# Editing a minibinder against a bacterial CENP-V/GFA domain

The binder covers a set of strands and flanking loops on a bacterial CENP-V/GFA domain-containing protein, where nonpolar side chains lie among arginines and acidic residues. It is an 88-residue minibinder with four helices and a C-terminal tail.

Target sequence: MPDSASPSPSAPVTGGCLCGSVRFRLRGPVLARRACWCRDCQFLSSGNTSINLIVATEGSEITGETDVYESDADSGNRMRRSFCTRCGTPLFSASSGRPQLMVVRAGALDDPELGRPEGFIWTGSAPSWGLIDRDLECVAGQPGAPPQPRG

Starting binder: MKLTESQKALLEAVANNPSLRSFLEKALSDPNLSERTKKAIEEFLKFVEKYKKSGEDYEEYSEAYYELYYIVINYLTGDDPDDSFFNN

Predicted complex (target, then binder):
Amino acid sequence: MPDSASPSPSAPVTGGCLCGSVRFRLRGPVLARRACWCRDCQFLSSGNTSINLIVATEGSEITGETDVYESDADSGNRMRRSFCTRCGTPLFSASSGRPQLMVVRAGALDDPELGRPEGFIWTGSAPSWGLIDRDLECVAGQPGAPPQPRG
Amino acid sequence: MKLTESQKALLEAVANNPSLRSFLEKALSDPNLSERTKKAIEEFLKFVEKYKKSGEDYEEYSEAYYELYYIVINYLTGDDPDDSFFNN
């Protein structure tokens, strides 16, 4: 049902996997939206970016059964990438080094307009045909120093 | 300059989430963190206190806050490519 009021900006973000067995509701605001061209994201998104929403872990509600692919980062942190056990939809990721934050994959959002990326990262890993919106912030690798203001 | 919703949201999230705030406060005592990053986190936390007292008055913040947002969000998400699960 569409919301006919002008609500506060903290309306919850919802979504789930393709088959519907996993659902989520995010209580906190989205802290960043990034389209990532790194090789891991290419594996996760069938050759394209993964658009990742960064949110606080606290207050996020998840129902249904996920399975997890675990790996060790070079830093020694344990990376966990969650997906639906029934349909395989990639859904979340988390790092043991940052338990306060989690990633939600934009492909699982109920409203895909909420996944509009604010920038592209790891553009140096994109294949030559990889689409990049150059009107947005673009970073060749991992985001680091603050971007220079546009003149 | 107008801040994006995510840029405003980080300030709100740190104001309302003690775990995020504590993580940033502990960074100020980290001997392995550069003084530039510590100063940026310290200034960001001042914006958090101003936000808690006055609400969402971002007009005077936008350019000063813009640089702080990127330093803080990148610190929160890590700069190790393998640890950057928030970017993957």

All structures and effects come from computer predictions, and none has been confirmed by experiment. Each variant is compared with the template, the best design up to that point. Edits name binder residues, and their contact partners belong to the target.

## Helices 1 and 2

Ser6→Thr + Leu20→Ile is predicted to be beneficial. In helix 1, Thr6 keeps serine's hydrogen bond to target Glu118 and its packing on Leu31, trading a bond to the Val30 backbone for packing on Glu118. In helix 2, Ile20 touches Gln100 and Leu101 as leucine does. Threonine's extra methyl may suit this partly nonpolar site, but the pose shifts and neither edit is isolated. This variant becomes the template.

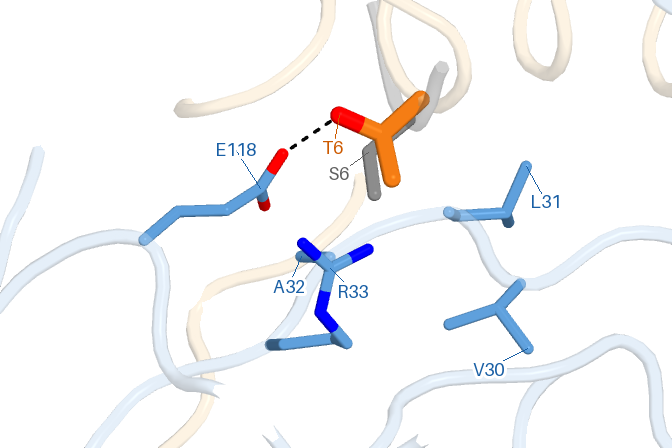
Ser6→Thr beside target Val30, Leu31 and Glu118, with the old side chain gray, the new one orange and target residues blue. Only one of the repeated predictions is pictured each time, with dashes for its possible hydrogen bonds; the discussion ignores those that don't recur across predictions.

## The loops and helix 4

Glu56→Pro + Ser84→His is predicted to be neutral, so the template stays. Loop position 56 has no steady contact in either form. In the tail, His84 packs on target Trp122 where serine has no partner, without a net benefit.

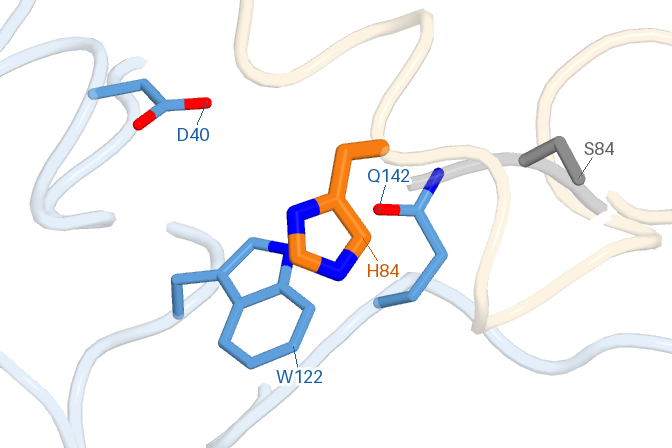
Ser84→His with target Asp40, Trp122 and Gln142.

With Tyr69→Ala + Asp83→Ala, the modelled interface deteriorates, and both edits are dropped. Tyr69 in helix 4 only grazes target Leu31, Asp83 in the tail only grazes Trp122, and neither alanine makes steady contact. Such light contacts hardly explain the loss, which may reflect the accompanying shift in pose.

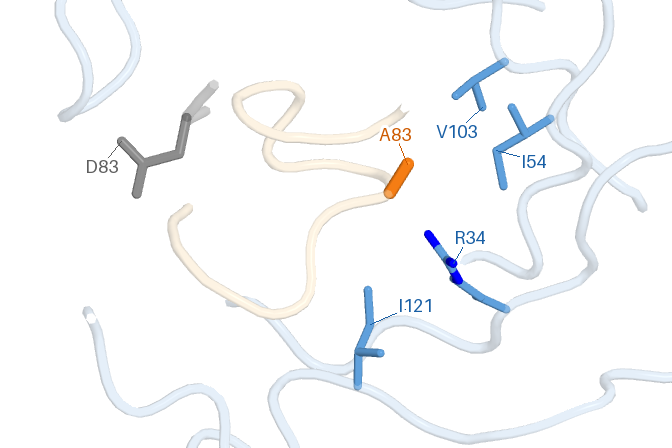
Asp83→Ala with target Arg34, Ile54, Val103 and Ile121.

Glu35→Gln + Ile71→Glu is predicted to be harmless, but is not kept. Position 35 in helix 3 has no steady partner either way. In helix 4, Glu71 reaches target Pro146, which isoleucine does not, suggesting a peripheral site that tolerates charge.

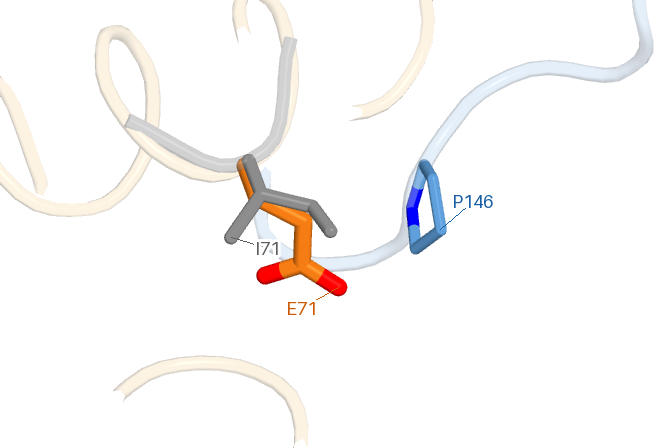
Ile71→Glu beside target Pro146.

Ile71→Ala + Phe85→Tyr gives a predicted loss and is set aside. Position 71 has no steady contact before or after. In the tail, Phe85 brushes target Ala145, whereas Tyr85 packs on Met79, Ser95 and Val103. The shifted pose also separates binder Leu76 from target Leu101, but the contacts offer no clear cause.

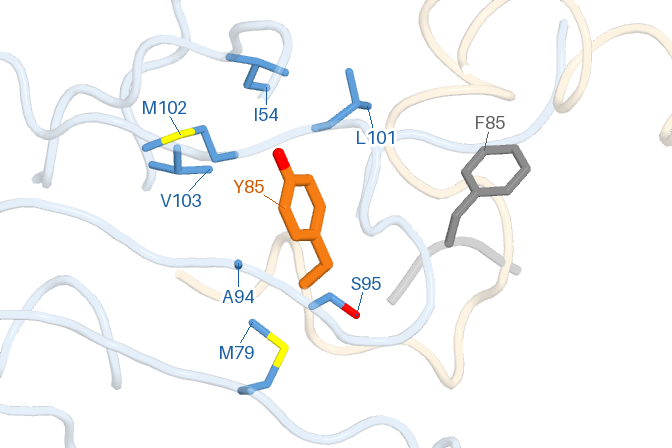
Phe85→Tyr with target Met79, Ser95 and Val103.

The variant Leu10→Phe + Asp80→Trp is expected to be a weaker binder and is discarded. Helix 1 position 10 skims target Leu31 in both forms. Asp80 in the tail hardly touches Trp122, while tryptophan packs across a patch including Met79, Leu101 and Val103 and hydrogen-bonds to Ser93. These extensive contacts leave the loss unexplained.

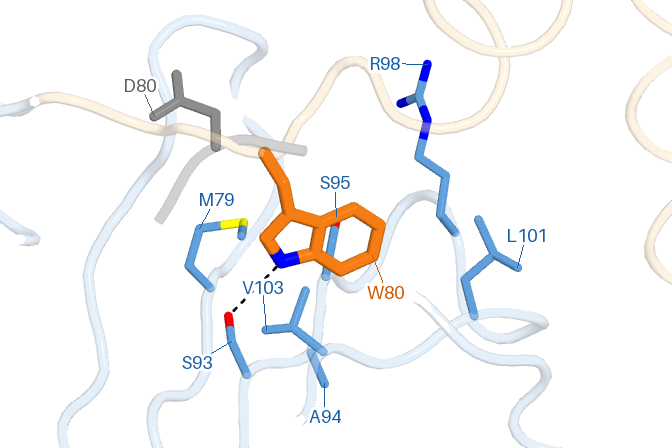
Asp80→Trp among target Met79, Ser93, Leu101 and Val103.

Ile73→Arg + Leu76→Ile, both in helix 4, is predicted to be harmful, leaving the template unchanged. Ile73 packs on target Leu31; arginine instead forms salt bridges with Glu118 and Glu137 and lies near the like-charged Arg34. Position 76 keeps its backbone hydrogen bond to Arg98 and its packing on Leu101. Lost nonpolar packing and repulsion at position 73 are the likelier causes.

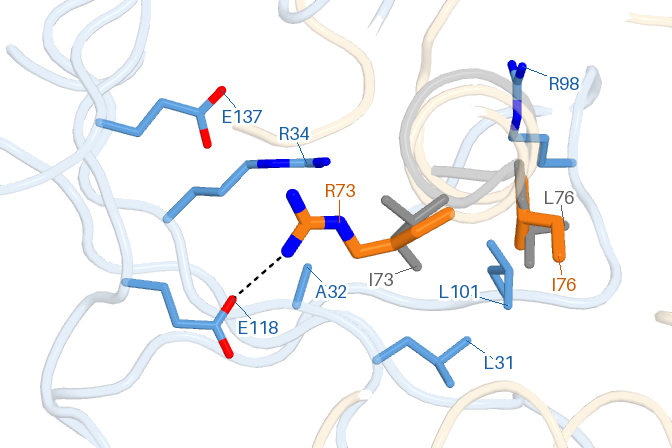
Ile73→Arg + Leu76→Ile with target Leu31, Arg34, Arg98, Leu101, Glu118 and Glu137.

Ile20→Lys + Ile73→Tyr produces a large predicted loss and is rejected. The model cannot place this binder with confidence, so its contacts are unknown. The original isoleucines pack on target Gln100 and Leu101 (position 20) and Leu31 (position 73). A charge at one leucine and a bulky ring at the other may both fit poorly.

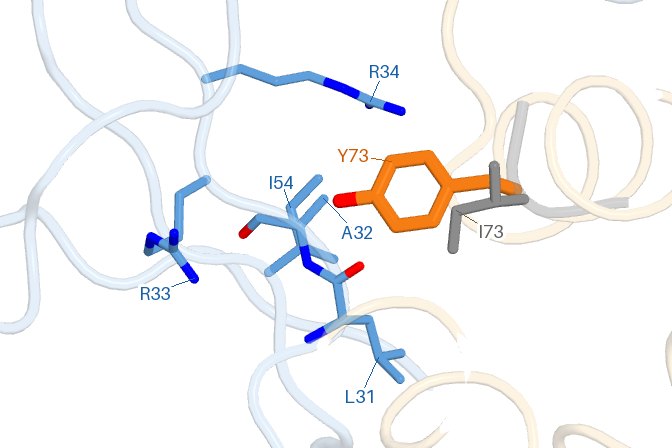
Ile73→Tyr, laid onto the template's pose, with target Leu31, Ala32 and Arg34.

## Helix 1 and the end of the tail

The modelled interface improves with Ala9→Gly + Asn88→Gln, which becomes the template. Ala9 in helix 1 packs on target Pro29, whereas glycine lightly touches Pro29, Val30 and Leu31. Terminal Gln88 grazes Asp74, where asparagine has no partner. In the shifted pose, binder Glu5 gains a salt bridge with target Arg33, and binder Thr6 packs on Val30 and Ala32. Removing the methyl may let helix 1 settle closer, although the edits are not tested separately.

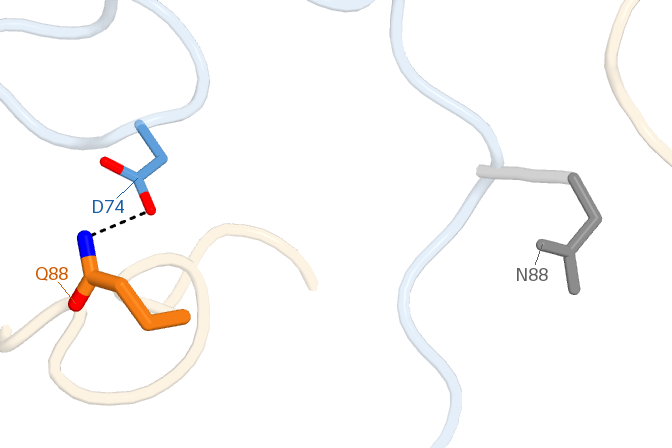
Asn88→Gln beside target Asp74.

## Helix 2, helix 4 and the base of the tail

Phe23→His + Pro81→Ser is predicted to be neutral and is not carried forward. Phe23 in helix 2 packs on target Arg98 and Gln100; histidine keeps only Gln100 but adds a hydrogen bond to it, perhaps an even trade. In the tail, Ser81 meets Asp74, where proline has no steady contact.

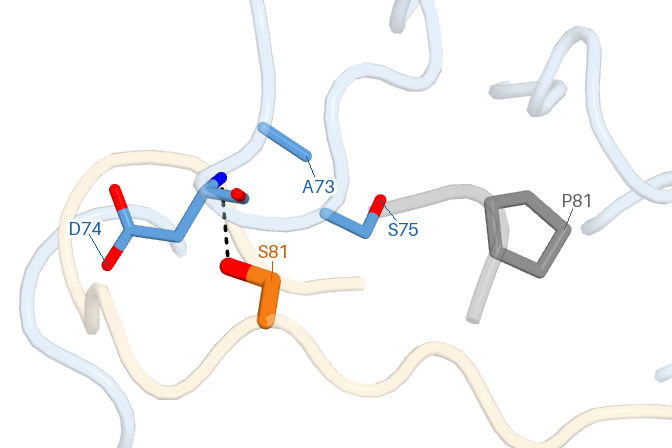
Pro81→Ser with target Ala73, Asp74 and Ser75.

Asp79→Ala + Asp83→Ile brings no predicted change, and the template stands. Tail position 79 swaps a faint contact with target Arg98 for one with Pro143, while position 83 moves from Met79 to Arg98. Neither carboxylate appears essential in this template.

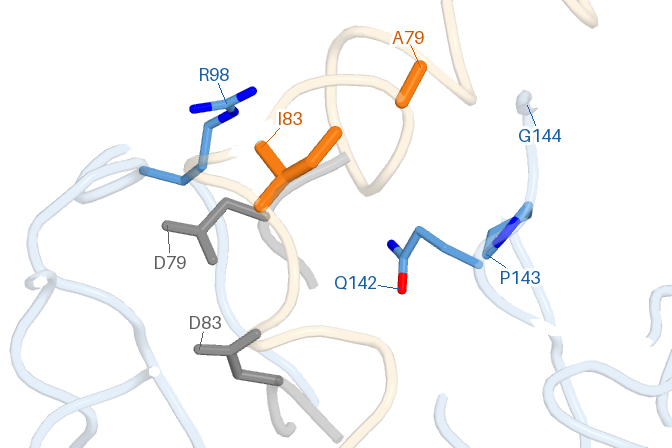
Asp79→Ala + Asp83→Ile with target Arg98, Gln142, Pro143 and Gly144.

Phe23→Ile + Leu76→Ile is predicted to be harmless but is not adopted. Ile23 preserves packing on target Arg98 and Gln100, so a ring seems unnecessary. Ile76 retains the backbone bond to Arg98 and adds packing on Leu101, while binder Gly78 loses its backbone bond to target Gln142. This tolerance of Ile76 further implicates Arg73 in the earlier loss.

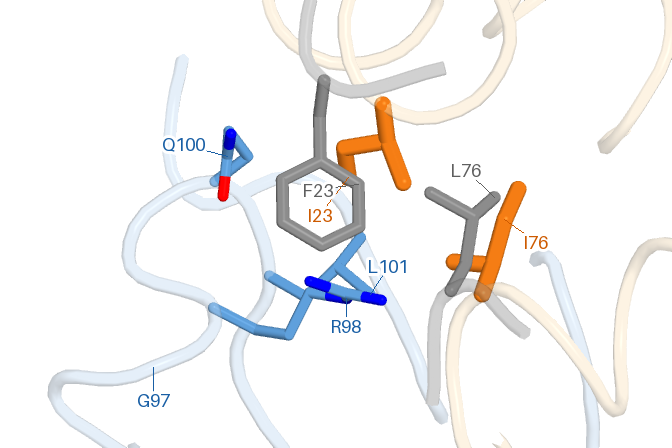
Phe23→Ile + Leu76→Ile with target Arg98, Gln100 and Leu101.

Ile73→Glu + Asp79→His is predicted to be deleterious and is dropped. Glu73 exchanges packing on target Leu31 and Ala32 for a salt bridge with Arg34, while position 79 still only brushes Arg98. Binder Tyr69 and Gly78 also lose hydrogen bonds. With arginine, tyrosine and glutamate all appearing in losing variants, position 73 probably needs compact nonpolar packing.

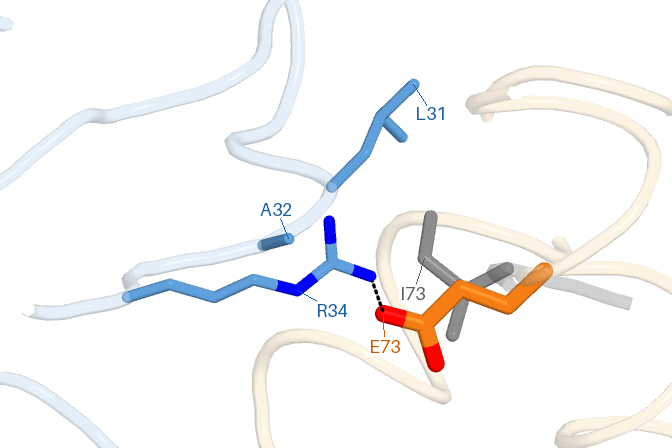
Ile73→Glu with target Leu31, Ala32 and Arg34.

## The tail and its neighbouring helices

Glu5→Asp + Phe85→Leu yields a predicted gain and becomes the template. In helix 1, Asp5 keeps the salt bridge to target Arg33, though it sits near the like-charged Glu118. Phe85 has no steady contact, whereas Leu85 packs on Ala94, Ser95, Arg98, Leu101 and Val103. Binder Pro81 and Asp83 gain contacts too. Leucine may fit this largely nonpolar patch better than phenylalanine or tyrosine, but its share of the gain is not isolated.

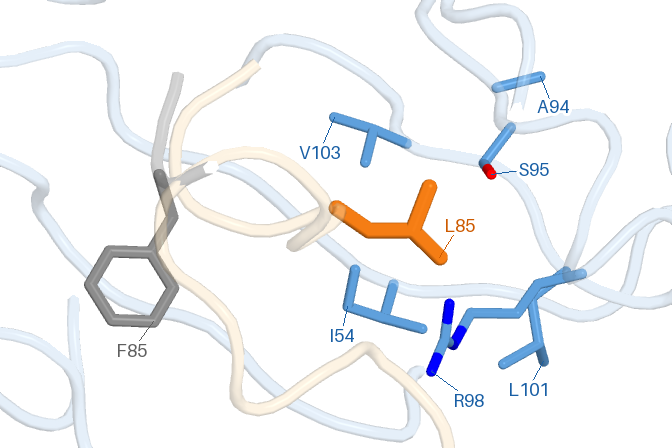
Phe85→Leu among target Ala94, Ser95, Arg98, Leu101 and Val103.

The variant Gly78→Ala + Asn87→Lys is expected to be a weaker binder and is not kept. At the base of the tail, Ala78 loses glycine's backbone hydrogen bond to target Gln142 and only grazes Arg98. Lys87 gives up asparagine's packing on Cys38 and merely brushes Trp122. Binder Pro81 and Asp83 also lose contacts, suggesting that the tail is displaced.

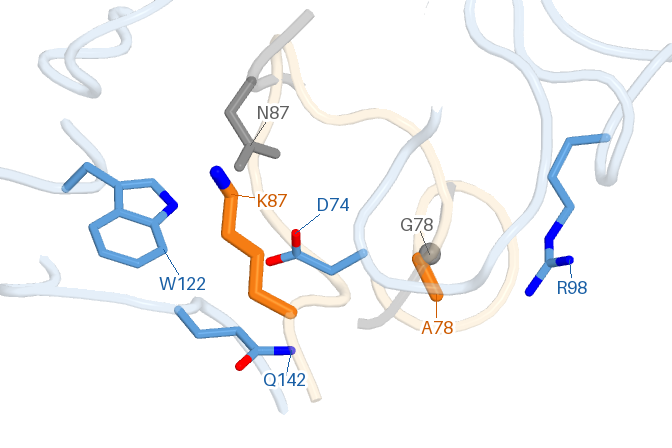
Gly78→Ala + Asn87→Lys with target Asp74, Arg98, Trp122 and Gln142.

Tyr66→Lys + Pro81→Gly is predicted to be neutral, and the template is retained. In helix 4, Lys66 loses tyrosine's hydrogen bond to target Glu137. Gly81 loses proline's packing on Trp122 and keeps only a faint contact with Gln142. New contacts from binder Tyr75, Asp83 and Gln88 may compensate.

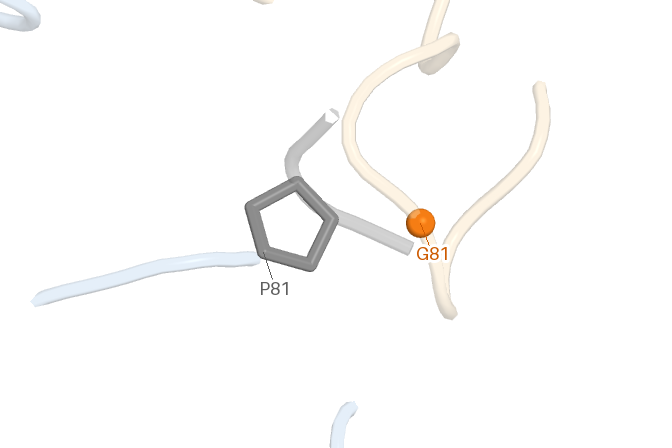
Pro81→Gly, with no target residue close enough to be drawn.

Under Ile20→Ala + Phe86→Leu, the modelled interface deteriorates, so neither edit is kept. Ala20 no longer reaches target Gln100 or Leu101. In the tail, Leu86 retains the backbone bond to Asn52 and packing on Ile54 and adds Pro143, but loses phenylalanine's contacts with Ala32, Arg34 and Ile121. Both smaller side chains probably underfill their sites.

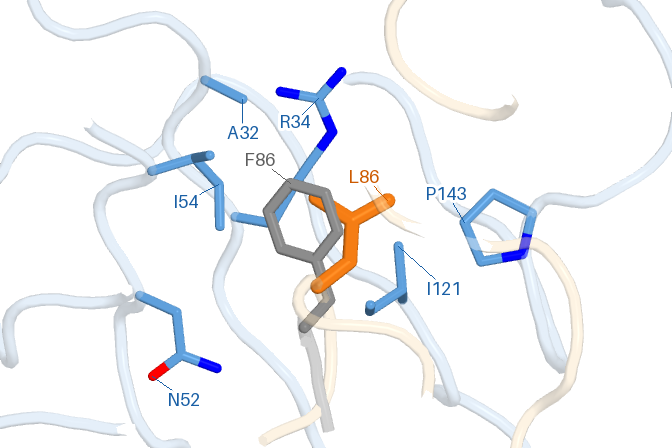
Phe86→Leu with target Ala32, Arg34, Asn52, Ile54, Ile121 and Pro143.

## The interface as a whole

The best design carries Glu5→Asp + Ser6→Thr + Ala9→Gly + Leu20→Ile + Phe85→Leu + Asn88→Gln. It has a confidently modelled interface and is expected to be a much stronger binder than the starting design.

Final binder: MKLTDTQKGLLEAVANNPSIRSFLEKALSDPNLSERTKKAIEEFLKFVEKYKKSGEDYEEYSEAYYELYYIVINYLTGDDPDDSLFNQ

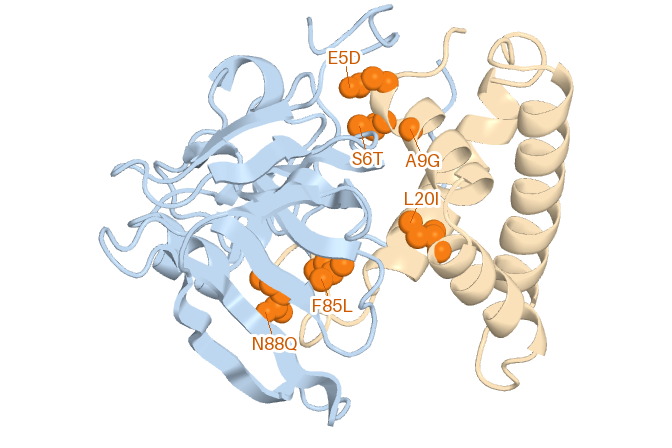
The final complex, with the target pale blue, the binder pale orange and side chains that differ from the start as orange spheres.

The predictions favor well-fitted nonpolar side chains, with the caution that every edit is made in a pair. These include binder Ile73 on target Leu31 and Ala32, binder Ile20 on Gln100 and Leu101, binder Leu85 on the patch around Val103, and binder Phe86 among Ala32, Ile54 and Ile121. In helix 1, they favor an acid at position 5 facing target Arg33, threonine at 6 bonded to Glu118, and glycine at 9. In the tail, they favor keeping Gly78 and Asn87. Binder positions 23, 66, 76 and 81 tolerate the substitutions tried.

The changes to avoid are charge or bulk at position 73, lysine or alanine at 20, and a smaller side chain at 86. New salt bridges do not appear to repay lost packing on target Leu31, and a large ring that adds contacts in the tail is no guarantee of a predicted gain.